# Antibody recognition of a DUF1825 domain-containing protein

The target is a DUF1825 domain-containing protein: MSFFQSELVRGDIQEMIELQQFCFRSAMNFVLLNDERKLDYIDKLELLIEKQKLFHFRIKLSEDPEAKSVLESMKQGIVMLGATPDMTIEEMFDELLEKVVVMRQQLEAKG

The starting antibody Fv, with VH and VL each numbered sequentially: VH: EVQLVESGGGLVQPGGSLRLSCAASGFTFILFLSTWVRQAPGKGLEWVSVISNGGITDYADSVKGRFTISRHNSKNTLFLQMNSLRAEDTAVYYCARSPLYFGAMVWGQGTTVTVSS VL: DIQMTQSPSSLSASVGDRVTITCRASQSIFFFLNWYQQKPGKAPKLLIFAADFRQTGAPSRFSGSGSGTDFTLTISSLQPEDFATYYCQQALSFPRYTFGQGTKLEIK

The two are predicted to dock like this:
């Protein structure tokens, strides 16, 4: 069965896109959010990053040629984000998660 | 609700310069790339430039060497410096955000640039 | 870059008509395709993402289909507010998410 024909994979992609939309709207309205809503945004951003990381892991384990083609495109995209060719996509997502930890600490220190 | 808001458009002579701005309020764009897309009168959408959160940039061939995308992190503002403008640069310029994977772009309202004698 | 080609470039239709617009990618983009609606003087508005998921708030008369290189946007029964230009966009080849040239839908 094709990786991208899996109901699980299709459902995860839909959820990731919906989280992207939520996170963007929250980021655009960030100044207007109270502290509880700012923390909710940070929670959803963390969730989005974790889902993208898990999605990559599933692609990496797949033997489907289409999944391998998408994985190669994702690696090429990492160069655009400033990663070195030696950096794994997982390492890049872990760095993003570290930034979220800092964001959460900064918000909680104020409250 | 706060939106992406472009400014800095106007009328300029060929060879001139303009600087477009895109203001947004809010927190980090950690998973979104900041992007400029343009639309010439009566024409389709053309990707122009992108900048990552880490400052890595890319440009369409038609503007490379003439346009510079940049970002001011503390003010959450995206810029497009346009030099050596040509008549074919006449367009509405949209500030946009592109998700890292799979998702759709989110668009500002656009600002009009007219390059004419 | 992945080239996106839309067909037709324009078409005329009447309210109530069923309309089909196609989009072809120069290489497989699987199902990573978005459809946008744009009215004059406005920014593009998302209708469909991931080939066939309808965006929240998009009318149910809009549907998307296809995968690989060939994709279709269908409007089941045209309404007056549907006269606009429609664009497809590939969402696979980060960061240069390229667009089709557009399809202008005009009232007959």
């Amino acid at each position: 069965m094709s990786f991208f024909q899996s109901e699980l994979v299709r459902g995860d992609i839909q959820e990731m896109i919906e989280l992207q939309q939520f996170c963007f709207r929250s980021a655009m309205n960030f100044v207007l959010l109270n502290d509880e809503r700012k923390l909710d945004y940070i929670d959803k951003l963390e969730l989005l990053i974790e889902k993208q990381k898990l999605f990559h892991f599933r692609i990496k384990l797949s033997e489907d040629p289409e999944a391998k083609s998408v994985l190669e495109s994702m690696k090429q995209g990492i160069v655009m984000l400033g990663a070195t060719p030696d950096m794994t996509i997982e390492e890049m997502f872990d760095e993003l998660l570290e930034k979220v930890v800092v964001m959460r600490q900064q918000l909680e220190a104020k409250g | 609700e706060v939106q992406l808001v472009e400014s800095g458009g106007g009328l300029v002579q060929p060879g001139g310069s303009l600087r477009l701005s895109c203001a947004a309020s809010g927190f980090t764009f950690i998973l979104f790339l900041s992007t400029w897309v343009r639309q010439a009168p009566g024409k389709g959408l053309e990707w122009v430039s992108v900048i990552s959160n880490g400052g890595i940039t890319d440009y369409a061939d038609s503007v490379k060497g003439r346009f510079t995308i940049s970002r001011h992190n503390s003010k959450n503002t995206l810029f497009l410096q346009m030099n050596s403008l040509r008549a074919e640069d006449t367009a509405v310029y949209y500030c946009a955000r592109s998700p890292l994977y799979f998702g759709a772009m989110v668009w500002g309202q656009g600002t009009t640039v007219t390059v004419s004698s | 870059d992945i080239q996106m080609t839309q067909s037709p470039s324009s078409l005329s239709a009447s309210v109530g008509d069923r309309v089909t617009i196609t989009c072809r990618a120069s290489q497989s983009i699987f199902f990573f395709l978005n459809w946008y609606q744009q009215k004059p003087g406005k920014a593009p508005k998302l209708l469909i993402f991931a080939a066939d998921f309808r965006q929240t708030g998009a009318p149910s008369r809009f549907s998307g289909s296809g995968s690989g290189t060939d994709f279709t946007l269908t409007i089941s029964s045209l309404q007056p507010e549907d006269f606009a230009t429609y664009y497809c966009q590939q969402a696979l080849s980060f960061p240069r998410y390229t667009f089709g040239q557009g399809t202008k839908l005009e009232i007959k």

All structures and binding outcomes described here come from computation, and none has been measured.

## The VH loops and their VL neighbours

The first mutant, VH G26V + VH F32V, is a poorer predicted binder than the starting design, which remains the baseline. VH Gly26 lightly brushes target Ala27, Met28 and Phe30, while VH Phe32 rests against target Gln20 and Phe24. The mutant cannot be placed reliably, so its contacts are unknown. Branched valine may crowd the first site or underfill the second.

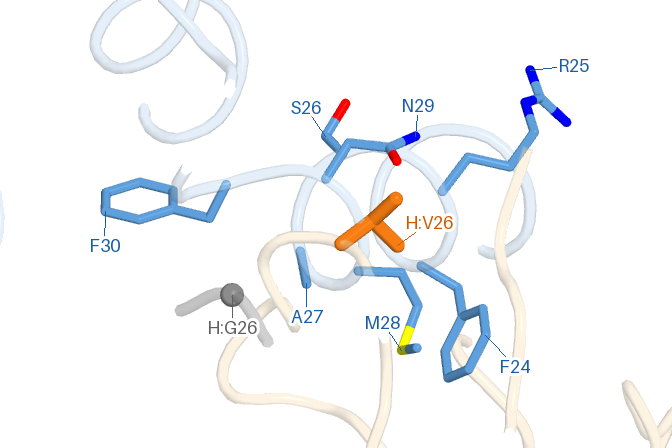
VH G26V overlaid on the baseline pose near target Ala27, Met28 and Phe30, with the old residue gray, the new one orange and target residues blue. The close-ups each come from a single predicted structure, whose polar contacts are dashed; the description keeps to bonds found in a majority of the models.

VH D58K + VL Q55P is predicted to weaken binding and is dropped. VH Asp58 only grazes target Met80, whereas VL Gln55 hydrogen-bonds to target Gln21. No dependable structure emerges. Proline lacks glutamine's amide and would presumably lose that bond, though the charge reversal in VH may also contribute.

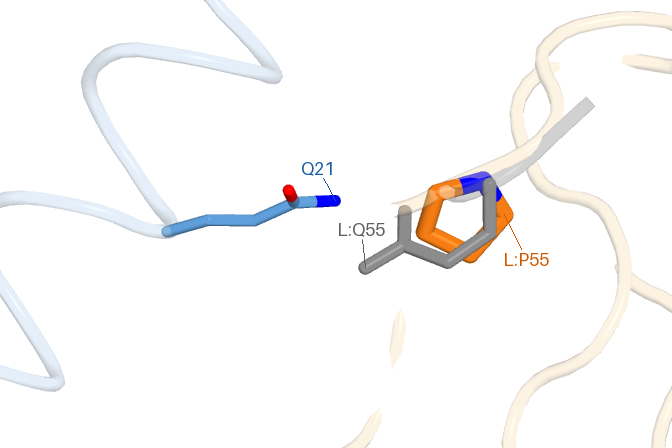
VL Q55P overlaid on the baseline pose beside target Gln21.

VH G26S + VH G103D also gives a poorer predicted binder, and both glycines stay. VH Gly26 lies close to target Ala27, Met28 and Phe30, and VH Gly103 skims target Ile17 and Gln20. The new contacts are uncertain. Glycine fits tight spaces and unusual backbone turns, so either site may resist an added side chain.

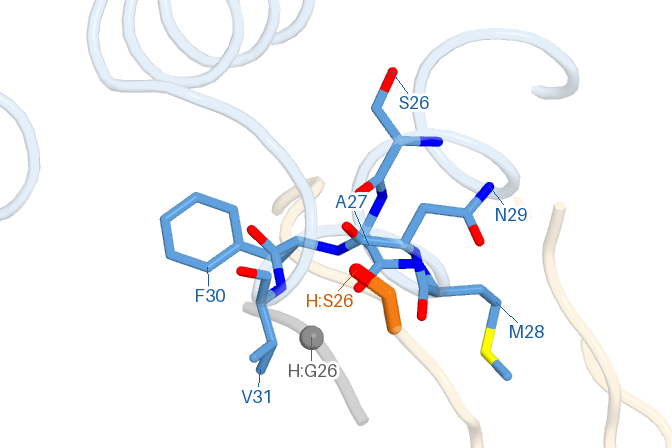
VH G26S superimposed on the baseline pose near target Ala27, Met28 and Phe30.

Predicted binding weakens with VH Y101L + VL S93I, which is set aside. VH Tyr101 lies against target Met74 and hydrogen-bonds through its backbone to target Gln20, while VL Ser93 has no lasting contact. Leucine may replace the broad ring poorly, but without a trustworthy pose the cause remains open.

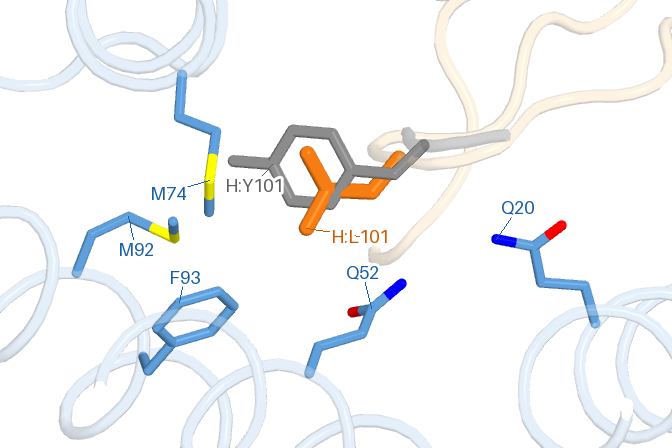
VH Y101L with target Gln20, Met74 and Phe93.

VH Y101F + VL F53R is a far poorer predicted binder and is discarded. The VH swap removes only a hydroxyl from the ring beside target Met74. The VL swap puts a positive charge where Phe53 meets target Arg10 and Gln14. Repulsion between the arginines is plausible, although the mutant's placement is unresolved and neither swap is tested alone.

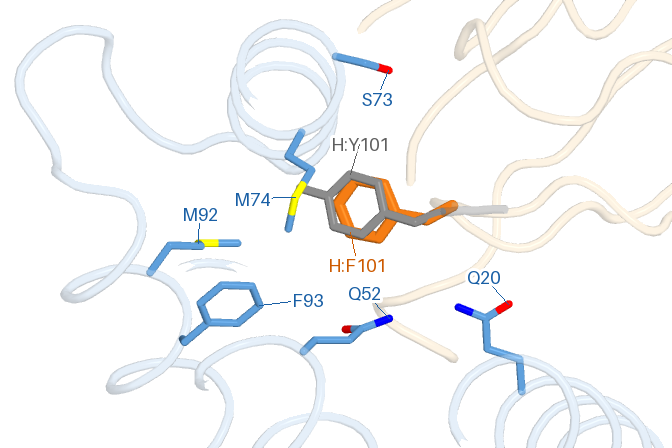
VH Y101F among target Gln20, Ser73, Met74 and Phe93.

## The patch around target Met80

On its own, VL F94P is predicted to weaken binding greatly, so the phenylalanine stays. Its ring covers target Gly77 and Met80, and a glycine in a helix leaves a shallow hollow that suits a flat side chain. The mutant has no reliable pose. Proline probably cannot span this patch and may also distort the loop.

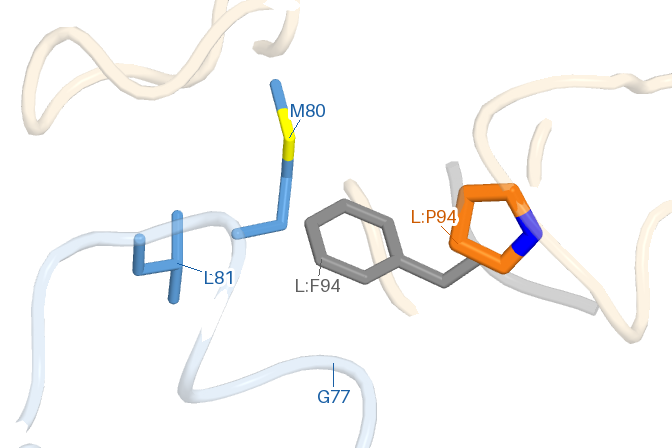
VL F94P overlaid on the baseline pose at target Gly77, Met80 and Leu81.

VH T57I makes a poorer predicted binder, leaving the baseline unchanged. VH Thr57 has only a glancing contact with target Met80, and the isoleucine cannot be located with confidence. The contacts do not explain the loss.

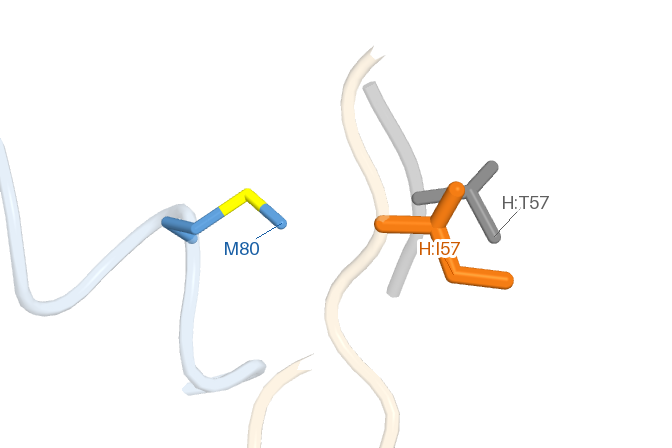
VH T57I superimposed on the baseline pose beside target Met80.

## The VL edge and the VH hydrophobic contacts

VL F53Y is predicted to strengthen binding and becomes the baseline. VL Phe53 touches target Arg10 and Gln14, whereas the tyrosine keeps only Gln14, and VL Pro95 loses its contact with target Met80. These losses do not account for the gain. A more polar ring may simply suit this polar stretch of helix.

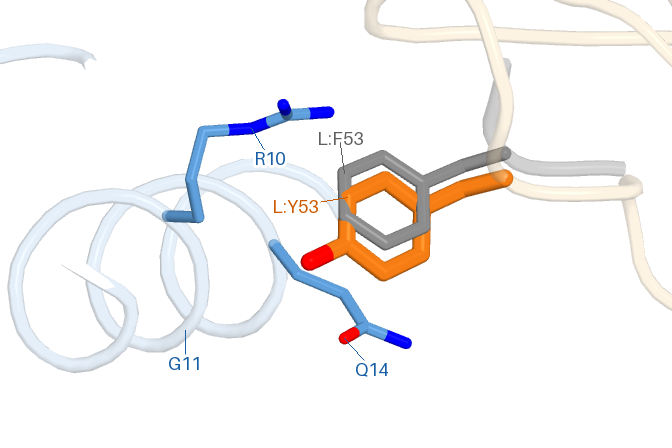
VL F53Y with target Arg10, Gly11 and Gln14.

VH F29Y leaves predicted binding about the same and is not adopted here. VH Phe29 sits against target Phe24 and Ala27, while the tyrosine merely brushes target Tyr41 and Leu45. Nearby, VH Leu31 gains a contact with target Leu45, which may offset the looser ring.

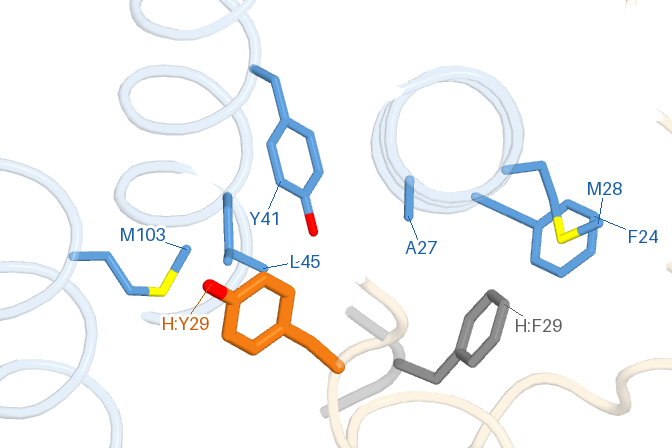
VH F29Y among target Phe24, Ala27, Tyr41 and Leu45.

VH L31M + VH L100V is a comparable predicted binder, and the baseline keeps both leucines. VH Leu31 contacts target Leu48, whereas the methionine reaches target Leu81 and Leu96. VH Val100 preserves its predecessor's contact with target Leu81 and adds target Gly77. This greasy surface seems to accept more than one arrangement of nonpolar side chains.

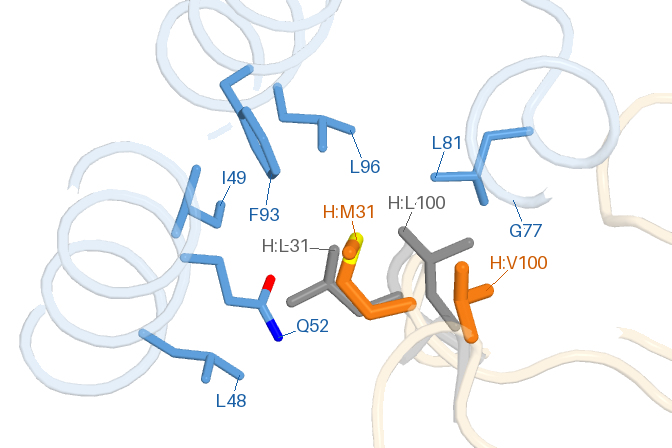
VH L31M + VH L100V with target Leu48, Gly77, Leu81 and Leu96.

VL F31P + VL Y53H is a better predicted binder, and both swaps enter the baseline. VL Phe31 contacts target Phe4, Arg10 and Ile13, and the compact proline retains the two hydrophobic partners. VL His53 still rests on target Gln14 but now hydrogen-bonds to it too, as ring nitrogens and an amide readily can.

The surrounding contacts also shift. VL Ser28 gains a hydrogen bond to target Glu66 and VL Phe32 meets target Val70, while VL Phe30 releases both of those residues. The gain could reflect the histidine bond, a reseated loop or both.

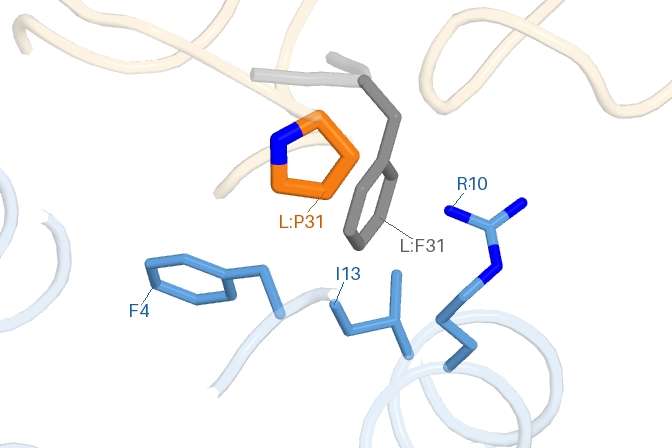
VL F31P beside target Phe4, Arg10 and Ile13.

## The third VH loop and its surroundings

VH F102V + VL F94T is predicted to weaken binding sharply and is dropped. In the baseline, VH Phe102 nestles among target Ile13, Ile17, Phe55 and Met74, and VL Phe94 covers target Gly77. No convincing pose is found for the mutant. Two short side chains probably leave these surfaces underfilled, consistent with VL F94P, but each swap's share is unknown.

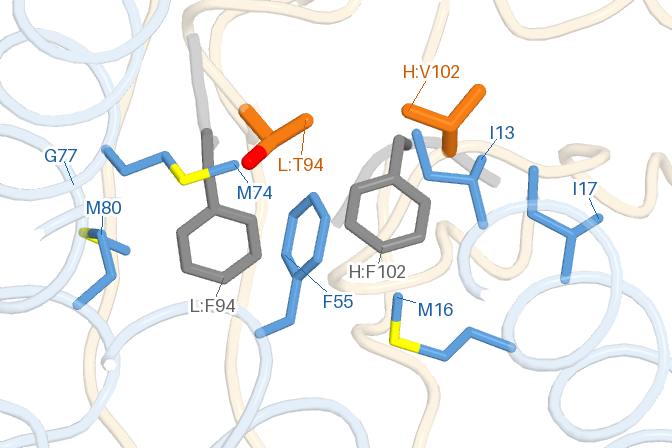
VH F102V + VL F94T overlaid on the baseline pose with target Ile13, Ile17, Phe55, Met74 and Gly77.

Predicted binding strengthens with VH F29Y + VH A104T, and the pair is carried forward. This time VH Tyr29 keeps the phenylalanine's contacts with target Cys23, Phe24, Ala27 and Leu45. VH Ala104 has no steady partner, whereas threonine, with its hydroxyl, hydrogen-bonds to target Gln21. That bond is an attractive explanation, since VH F29Y alone makes little difference. However, that result comes from an earlier baseline with a different ring placement, so the credit cannot be firmly assigned.

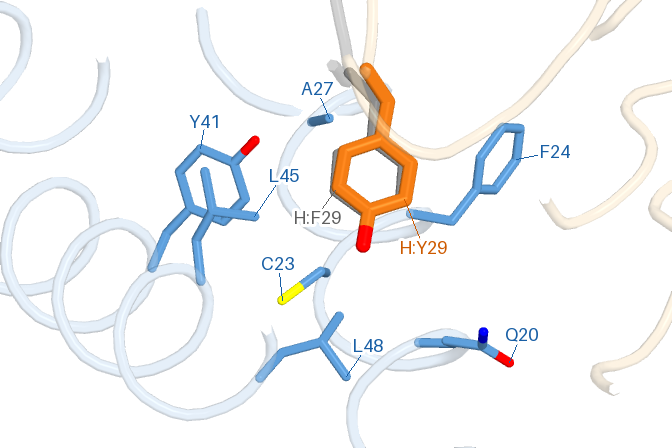
VH F29Y surrounded by target Cys23, Phe24, Ala27 and Leu45.

With VH S98G, predicted binding is essentially unchanged, so the serine stays. VH Ser98 makes no persistent target contact, and the glycine just grazes target Phe24. VH Ile30 picks up target Lys99 while VL Phe94 loses target Gly77 and Met80, changes that may roughly cancel.

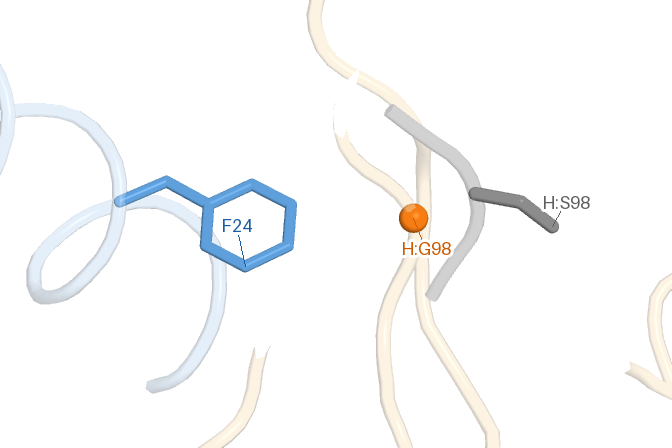
VH S98G near target Phe24.

VH N53S + VH S98G is likewise neither a better nor a poorer predicted binder and is not kept. Neither original residue engages the target steadily, and their replacements only skim target Leu81 and Phe24, respectively. VH Ile30 again gains target Lys99, but contacts lapse between VH Leu31 and target Leu48, VH Phe102 and target Met74, and VL Phe94 and target Met80. The smaller residues appear to shuffle the packing without net benefit.

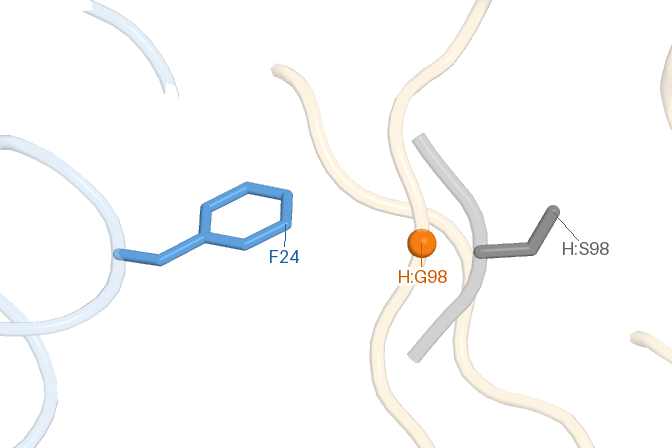
The VH S98G swap beside target Phe24.

## The interface as a whole

The best design carries VH F29Y + VH A104T + VL F31P + VL F53H relative to the start, and it is a far better predicted binder than that design.

Its sequence is: VH: EVQLVESGGGLVQPGGSLRLSCAASGFTYILFLSTWVRQAPGKGLEWVSVISNGGITDYADSVKGRFTISRHNSKNTLFLQMNSLRAEDTAVYYCARSPLYFGTMVWGQGTTVTVSS VL: DIQMTQSPSSLSASVGDRVTITCRASQSIFPFLNWYQQKPGKAPKLLIFAADHRQTGAPSRFSGSGSGTDFTLTISSLQPEDFATYYCQQALSFPRYTFGQGTKLEIK

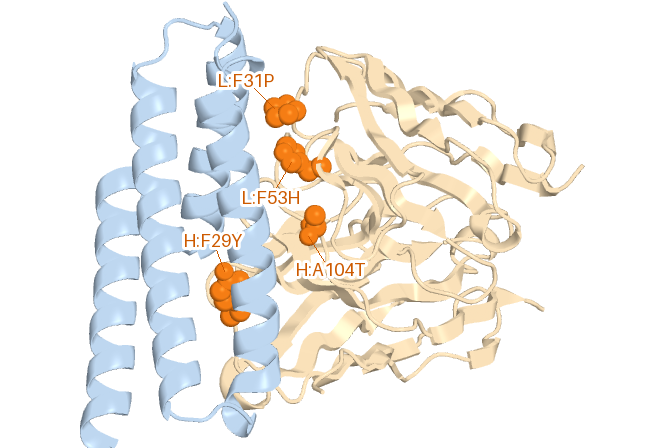
The final complex, with the target pale blue, the binder pale orange and side chains that differ from the start shown as orange spheres.

The predictions favor broad aromatic and aliphatic coverage of the target's helices. In the final model, VH Phe27 meets target Ala27, Phe30 and Met103, while VH Tyr29 and Phe32 gather at target Phe24. VH Tyr101 and Phe102 share target Met74, and VL Phe94 lies over target Gly77 and Met80. VL Phe30, Pro31 and Phe32 surround target Phe4. VH positions 31 and 100 supply nonpolar packing, with some latitude in shape.

Along the target's polar stretch, the predictions favor matched polar partners: VL His53 for target Gln14, VH Thr104 and VL Gln55 for target Gln21, and VL Asp52 in a salt bridge with target Arg10.

The clearest swaps to avoid are proline at VL 94 and isoleucine at VH 57, each predicted to weaken binding alone. Less directly, the paired mutants argue against shrinking the rings at VH 32, 101 and 102, replacing the glycines at VH 26 and 103, putting proline at VL 55, or setting a positive charge at VL 53 opposite target Arg10.